# Fitting a minibinder to a hemerythrin domain

How does a small protein grip a surface where charged arginines and polar histidines sit among water-shunning side chains? That is the problem posed by this site on a hemerythrin domain-containing protein from an Acidobacteriota bacterium.

Target sequence: MELRRLIASAKTTIRVNGARGAHASNAMKRHPGLVPLSRDHHHGLVLARRLILGRSTNPRADWPAERAQQVARLIDFFETDLRRHFEIEEAHVFPAAARDVRDGASRTRALIAEHEVMRGMVRDLLADPTSRLAERLTAFGELLETHIHTEERILFEQMQAACEPEVLEDLGARIADAAADTPGCRL

Starting binder, a helical protein of 64 residues: MLSEAAREFLAFVEQFLAEEAKYGDRGSDSPQNEEYLLYLLREEFDPDSPDGRALEEEIRRRFR

In silico complex, binder last:
Amino acid sequence: MELRRLIASAKTTIRVNGARGAHASNAMKRHPGLVPLSRDHHHGLVLARRLILGRSTNPRADWPAERAQQVARLIDFFETDLRRHFEIEEAHVFPAAARDVRDGASRTRALIAEHEVMRGMVRDLLADPTSRLAERLTAFGELLETHIHTEERILFEQMQAACEPEVLEDLGARIADAAADTPGCRL
Amino acid sequence: MLSEAAREFLAFVEQFLAEEAKYGDRGSDSPQNEEYLLYLLREEFDPDSPDGRALEEEIRRRFR
Repeated sequence: MELRRLIASAKTTIRVNGARGAHASNAMKRHPGLVPLSRDHHHGLVLARRLILGRSTNPRADWPAERAQQVARLIDFFETDLRRHFEIEEAHVFPAAARDVRDGASRTRALIAEHEVMRGMVRDLLADPTSRLAERLTAFGELLETHIHTEERILFEQMQAACEPEVLEDLGARIADAAADTPGCRL
Repeated sequence: MLSEAAREFLAFVEQFLAEEAKYGDRGSDSPQNEEYLLYLLREEFDPDSPDGRALEEEIRRRFR
């Protein structure tokens, strides 16, 4: 089946841009099966922005002013959210992209390498939670931000265009099952 | 009238959407971008504040 037919067979979404007449949106609505991962990305982008800025602009936000305390927040976010997110992508999302997306194998290999860099940065912060924290936390935030944007702007869009509808539906079911599991099931 | 923090946030929104537009296959007004920006707004401003309400109205207006 041609790539254009794959796009046409995706679940229909109502495009808001057509009602206004100002712009034609080319972006596909996020496939329901990928929405949970995109929601994780929203949380990751908030964290990334706070790490880059060194602060939250909301005085009521529970975000510490000191970089040493921000290390603890990054580690907690990694252990409770980001590690599982990476594992779901590596087990289910990236194999499907590597199979169906043009250049998917090389792109997903590069994304996995970024996961390994971030895993390494967390290990390094655990081993030394005090040196050059502004530089190291900013670097993590910048890598996380660009990583998420690559997945959203390029990989997920390419998957929605290239993957068969049944592949995306099956993928969505696997993602939902994995997200419902606790990491303790694998220990 | 928007505070300085709210004007800085709006400048970020404009920069984010300008970057999104570079990718051709993504419209700056996609529903996903609206969802992200509203999520970020709720994390960075009190939604019941004058700034929070004004920024939410501005984001939603842009995505109509």

Every structure and outcome here is computed, not measured. Each mutant is made from, and compared with, the working design, meaning the best so far. Replacements are always in the binder.

## E43L/E44D/F63L

Problem: In helix 2, E43 and E44 form salt bridges with target R50, and E44 hydrogen-bonds to the target's S56–N58 loop. F63, in helix 3, has no steady partner. What do two leucines and a shorter acid do?

Solution: The modelled interface deteriorates sharply, and no reliable binding arrangement emerges. Leucine cannot form a salt bridge and aspartate may fall short of the loop, though their effects are not separated.

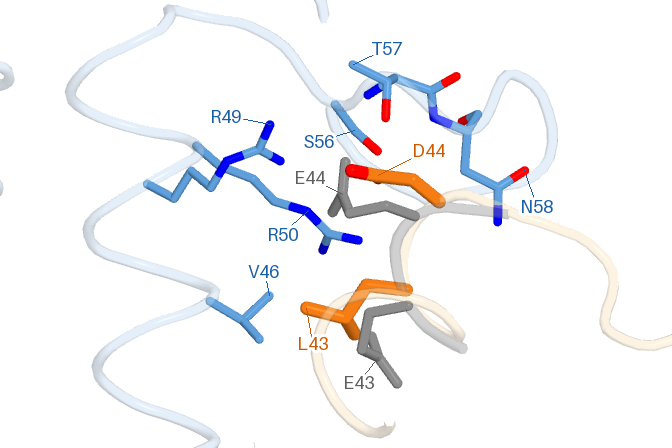
E43L/E44D overlaid on the earlier pose, with old side chains gray, new ones orange, and target V46, R49, R50 and S56–N58 blue. These views use one predicted model apiece and draw its polar contacts as dashes; only those that persist from model to model count as bonds in the text.

## R26Q/E35D/E43W

Problem: Loop residue R26 touches target A27, near the like charge of target R30. In helix 2, E35 pairs with target R39, while E43 meets target V46 and R50. What follows from replacing all three?

Solution: A large predicted loss follows, leaving the binder's placement uncertain. Any relief from repulsion is perhaps outweighed by shortening one acid and swapping another for bulky tryptophan.

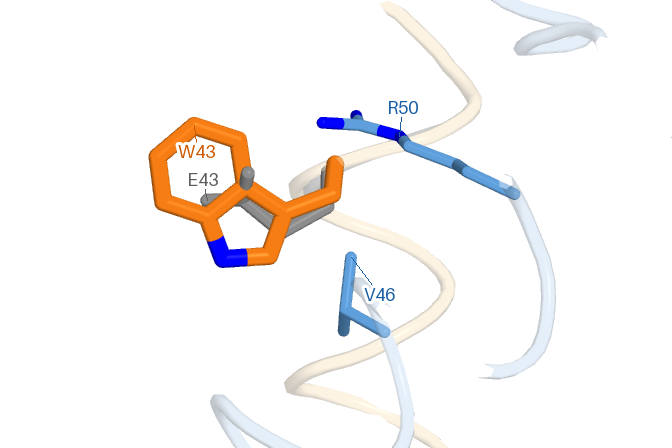
E43W overlaid on the earlier pose, beside target V46 and R50.

## E44K/F63E/R64W

Problem: E44 engages target R50 and the S56–N58 loop, while F63 and R64, at the binder's end, make no lasting contact. How does a mutant that changes all three charges fare?

Solution: The modelled interface deteriorates. The binder sits differently, with K44 grazing target G21 and W64 grazing target R60. A positive lysine probably cannot take over an acid's role beside an arginine.

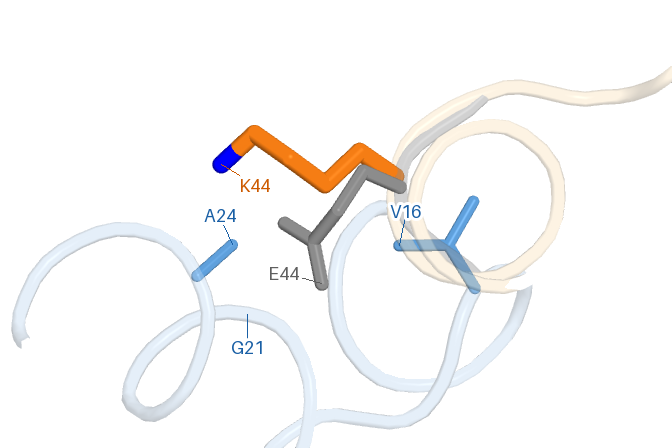
E44K near target V16, G21 and A24, with the old binder overlaid on the new pose.

## Y23R/E44F

Problem: Y23, in helix 1, rests against target R153 and I154, and E44 bonds to target R50 and the nearby loop. What if the ring becomes a charge and the charge a ring?

Solution: The predicted loss is large, with no dependable pose. Phenylalanine lacks glutamate's hydrogen-bonding side chain, and the new arginine may repel target R153. Either could be responsible.

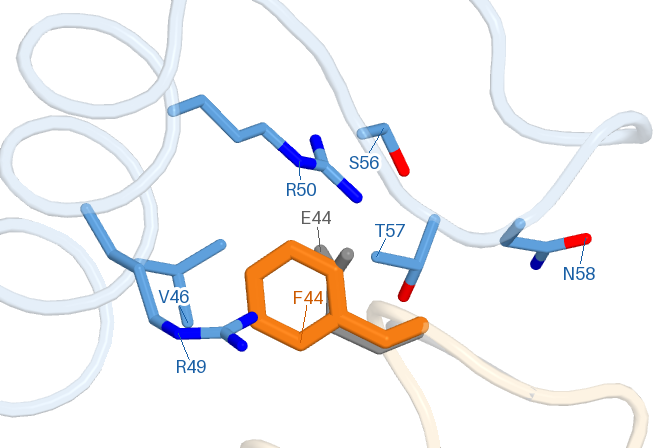
E44F overlaid on the earlier pose, among target V46, R49, R50 and S56–N58.

## A5D/E14D/Y39F

Problem: A5 and E14, in helix 1, have no steady partners. Y39, in helix 2, lies against target H42, H43 and V46 and hydrogen-bonds to that H43. What comes of two aspartates and one less hydroxyl?

Solution: The modelled interface improves, and this becomes the working design. In a shifted pose, D5 forms a salt bridge with target R55 and touches target T57, while F39 keeps the ring's three neighbours. The new charge pair plausibly helps and the hydroxyl seems dispensable, but neither change is tested alone.

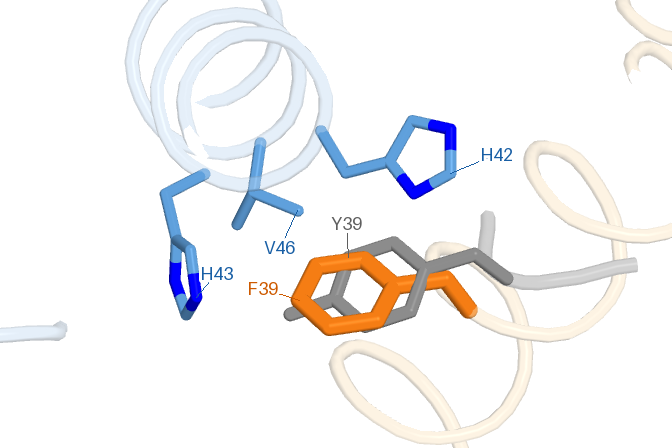
Y39F beside target H42, H43 and V46.

## G24S/N33G/D48E

Problem: G24 and D48 lie in loops and N33 in helix 2, none in steady contact with the target. Does replacing them matter?

Solution: It brings a predicted gain, and all three are carried forward. The new residues also lack steady partners, so their contacts do not explain it. As the pose shifts, binder Q32 meets target R30 and binder Y36 meets target H149, while binder E35 eases off target H42 and binder D46 loses its salt bridge to target R60.

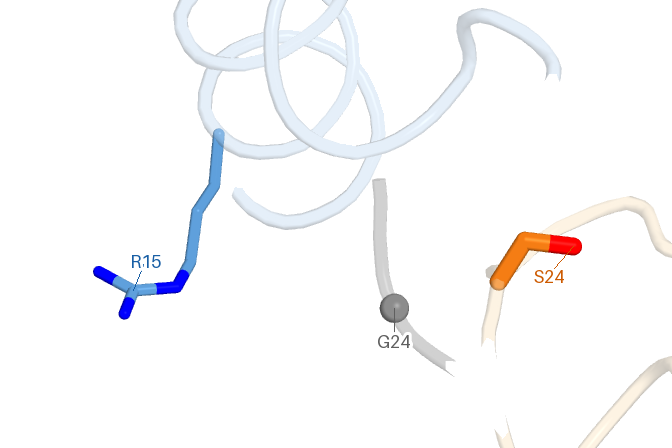
G24S shown with target R15.

## E19D/P47F

Problem: E19, in helix 1, only brushes target R153, and loop residue P47 has no regular contact. What do a shorter acid and an aromatic ring bring?

Solution: They bring a predicted loss. Their own contacts are unchanged, but the binder shifts, gaining packing on target L6, I7 and R50 while its Y36 and L40 lose target H149 and V46, respectively. Removing proline may loosen the loop, though the cause is unclear.

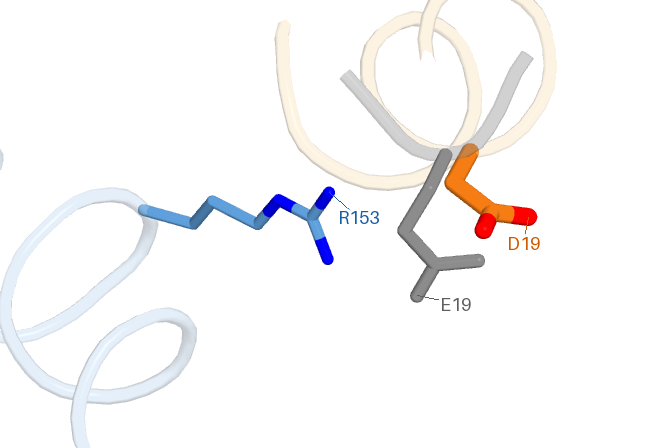
E19D beside target R153.

## D25P/E35S

Problem: Loop residue D25 skims target A24, and E35 now only grazes target H42. What happens when these acids become proline and serine?

Solution: The modelled interface improves, and both replacements join the working design. S35 hydrogen-bonds to target H42, which binder Y36 leaves as the pose shifts, and P25 lightly touches target I14. A small hydroxyl may suit the histidine and proline may steady the loop, but the credit cannot be divided.

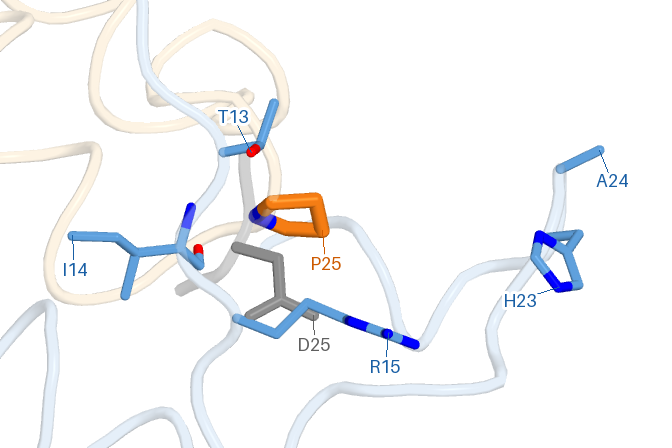
D25P with target T13, I14, R15, H23 and A24.

## R26D/L40V/F45I

Problem: L40, in helix 2, nestles against target V46 and R49. In the loops, R26 brushes target I14, and F45 brushes target T57 and N58. How do a charge reversal and two smaller hydrophobic residues fare?

Solution: The modelled interface deteriorates badly, despite some new contacts elsewhere. V40 touches target L45 and V46 but loses R49, while D26 and I45 make only glancing contact. Leucine's extra reach and stronger preference for helices may both matter.

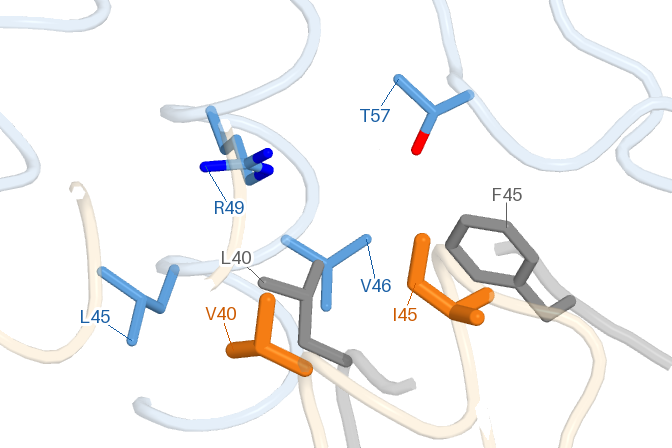
L40V/F45I with target L45, V46, R49 and T57.

## F16T/Y36D

Problem: F16, in helix 1, lightly touches target H149 and R153, and Y36, in helix 2, leans on target L45. What if both rings become small polar groups?

Solution: The result is a large predicted loss. T16 skims target H149. D36 still touches target L45 and hydrogen-bonds to target H42, but lies near the target's negative E152. Repulsion and reduced hydrophobic cover probably outweigh the new bond.

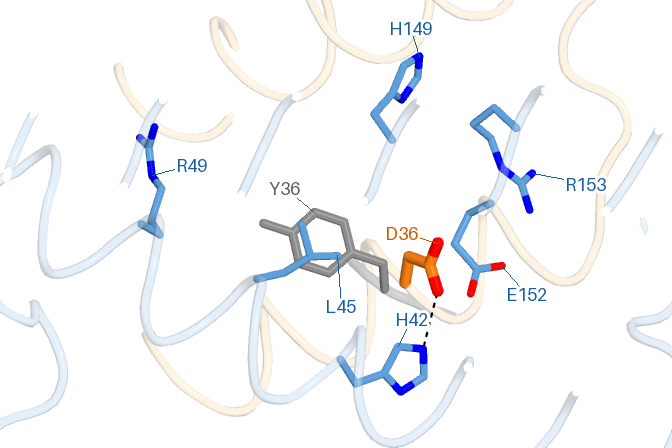
Y36D among target H42, L45, R49, H149, E152 and R153.

## E20F/Y23L

Problem: In helix 1, E20 forms a salt bridge with target R153, and Y23 lies against target R153 and I154. How do two nonpolar side chains serve here?

Solution: The modelled interface deteriorates severely, and the binder finds no convincing placement. The target arginine may need an acid for its charged tip, a ring along its side, or both.

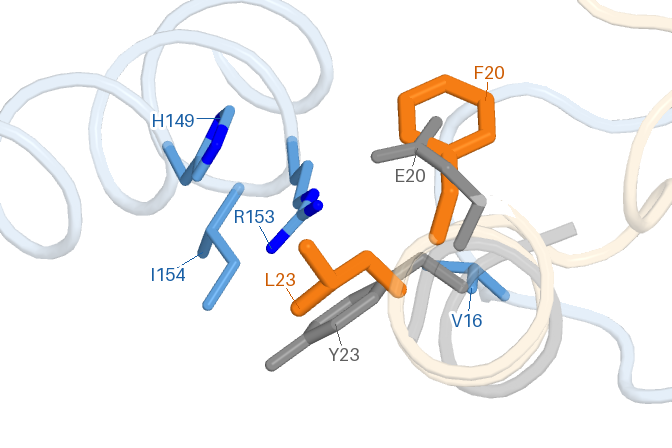
E20F/Y23L overlaid on the earlier pose, near target V16, H149, R153 and I154.

## E20F/Y36D

Problem: E20 pairs with target R153, and Y36 covers target L45. What if the acidic and aromatic positions trade roles?

Solution: The predicted loss is again large. Without a trustworthy pose there are no new contacts to read, but giving up both a salt bridge and a ring's packing is a likely cause.

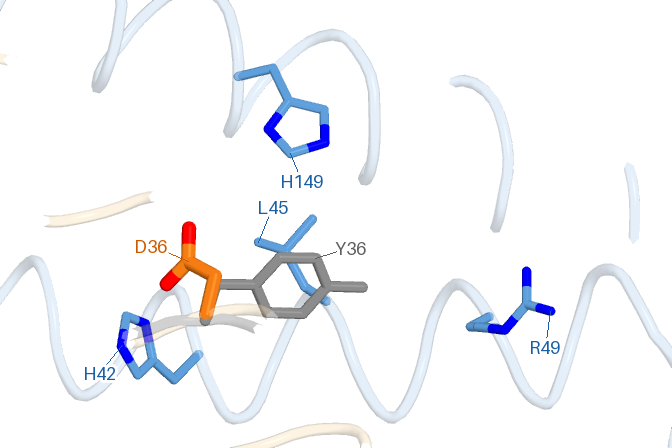
Y36D overlaid on the earlier pose, near target H42, L45, R49 and H149.

## E19Y/Y36D

Problem: E19 hardly reaches target R153, while Y36 sits on target L45. What happens with a ring at binder position 19 and an acid at 36?

Solution: The modelled interface deteriorates greatly. Y19 meets target H149 and hydrogen-bonds to target T150. D36 bonds to target H42, but binder S35 loses its own bond there. The aspartate is again near target E152, a likely cost that the added contacts do not repay.

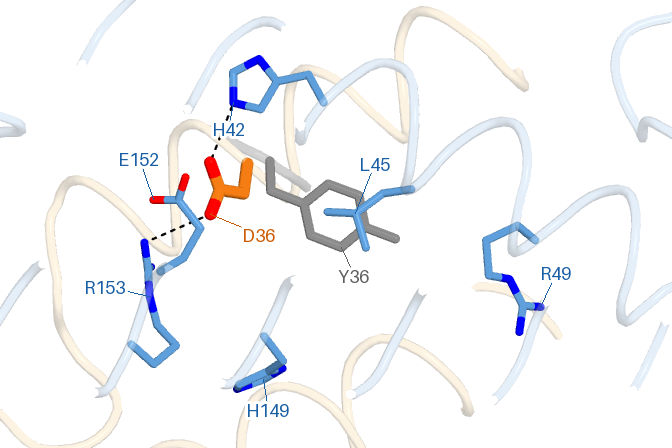
Y36D with target H42, L45, E152 and their neighbours.

## F12Y/Y36D

Problem: F12, in helix 1, lies along target R49, and Y36 against target L45. What does adding a hydroxyl to the first do alongside aspartate at the second?

Solution: There is a predicted loss, though a milder one than in the other Y36D mutants. Y12 keeps target R49 and hydrogen-bonds to target E145. D36 remains near target E152 but also forms a salt bridge with target R153. These bonds may soften the cost, although F12Y alone is untested.

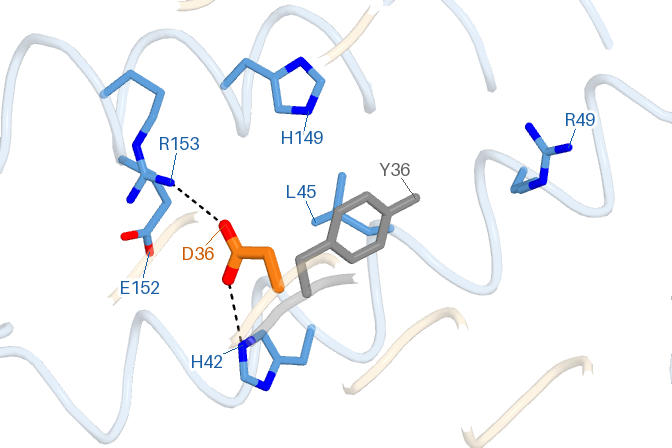
Y36D with target residues including H42, L45, E152 and R153.

## F16T/E20F

Problem: F16 skims target H149 and R153, and E20 pairs with that arginine. What if phenylalanine moves one turn along helix 1, leaving threonine behind?

Solution: The modelled interface deteriorates steeply. T16 has no steady contact, and F20 rests on target H149 and R153. Packing may be a poor substitute for the salt bridge, which fits every E20F mutant, though F16T could contribute.

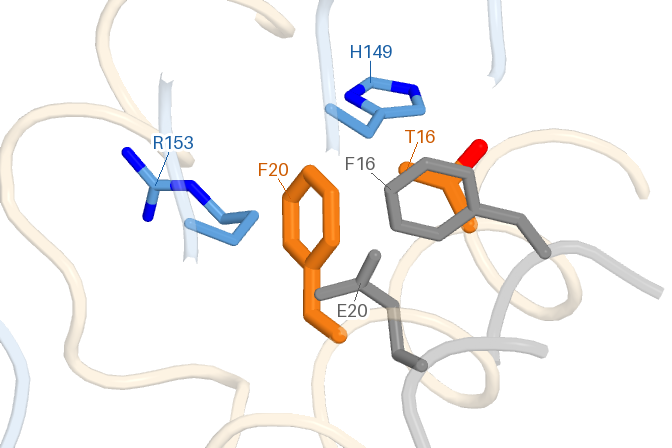
F16T/E20F beside target H149 and R153.

## What the target wants from a binder

The best design carries A5D/E14D/G24S/D25P/N33G/E35S/Y39F/D48E. It shows a large predicted gain over the start, with a confidently modelled interface.

Final sequence: MLSEDAREFLAFVDQFLAEEAKYSPRGSDSPQGESYLLFLLREEFDPESPDGRALEEEIRRRFR

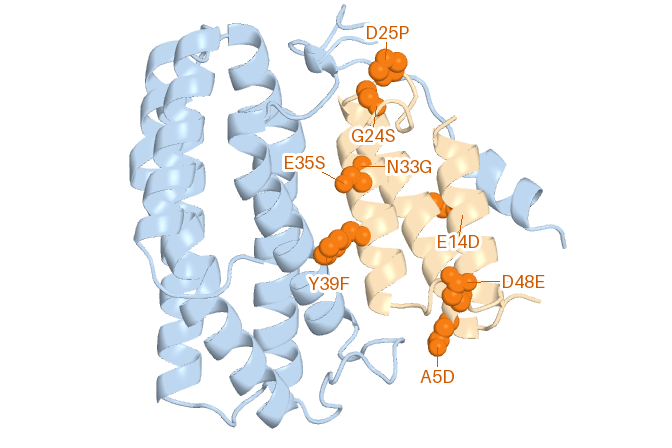
The final complex, with the target pale blue, the binder pale orange and side chains that differ from the start as orange spheres.

The predictions favor acids facing the target's arginines: binder D5 and E8 at R55, binder E20 at R153, and binder E44 at R50. E44 also hydrogen-bonds to the target's S56–N58 loop, while binder E43 lies against target V46 and makes backbone hydrogen bonds to target R50 and N58.

Between these charges, they favor rings and sizeable hydrophobic side chains: F12 on target R49, Y23 on target R153 and I154, Y36 on target L45, F39 on target H42, H43 and V46, and L40 on target V46 and R49. Small, polar S35 suits target H42, and binder Q32 and R61 add packing on target R30 and R4, respectively.

They disfavor mutants that replace the binder's glutamates at 20, 43 or 44, remove its rings at 16 or 23, shorten L40, or put aspartate at 36, close to target E152. Because replacements always come in groups, each of these preferences is an inference. Even on this arginine-rich surface, an added acid appears useful only where its immediate neighbours suit it.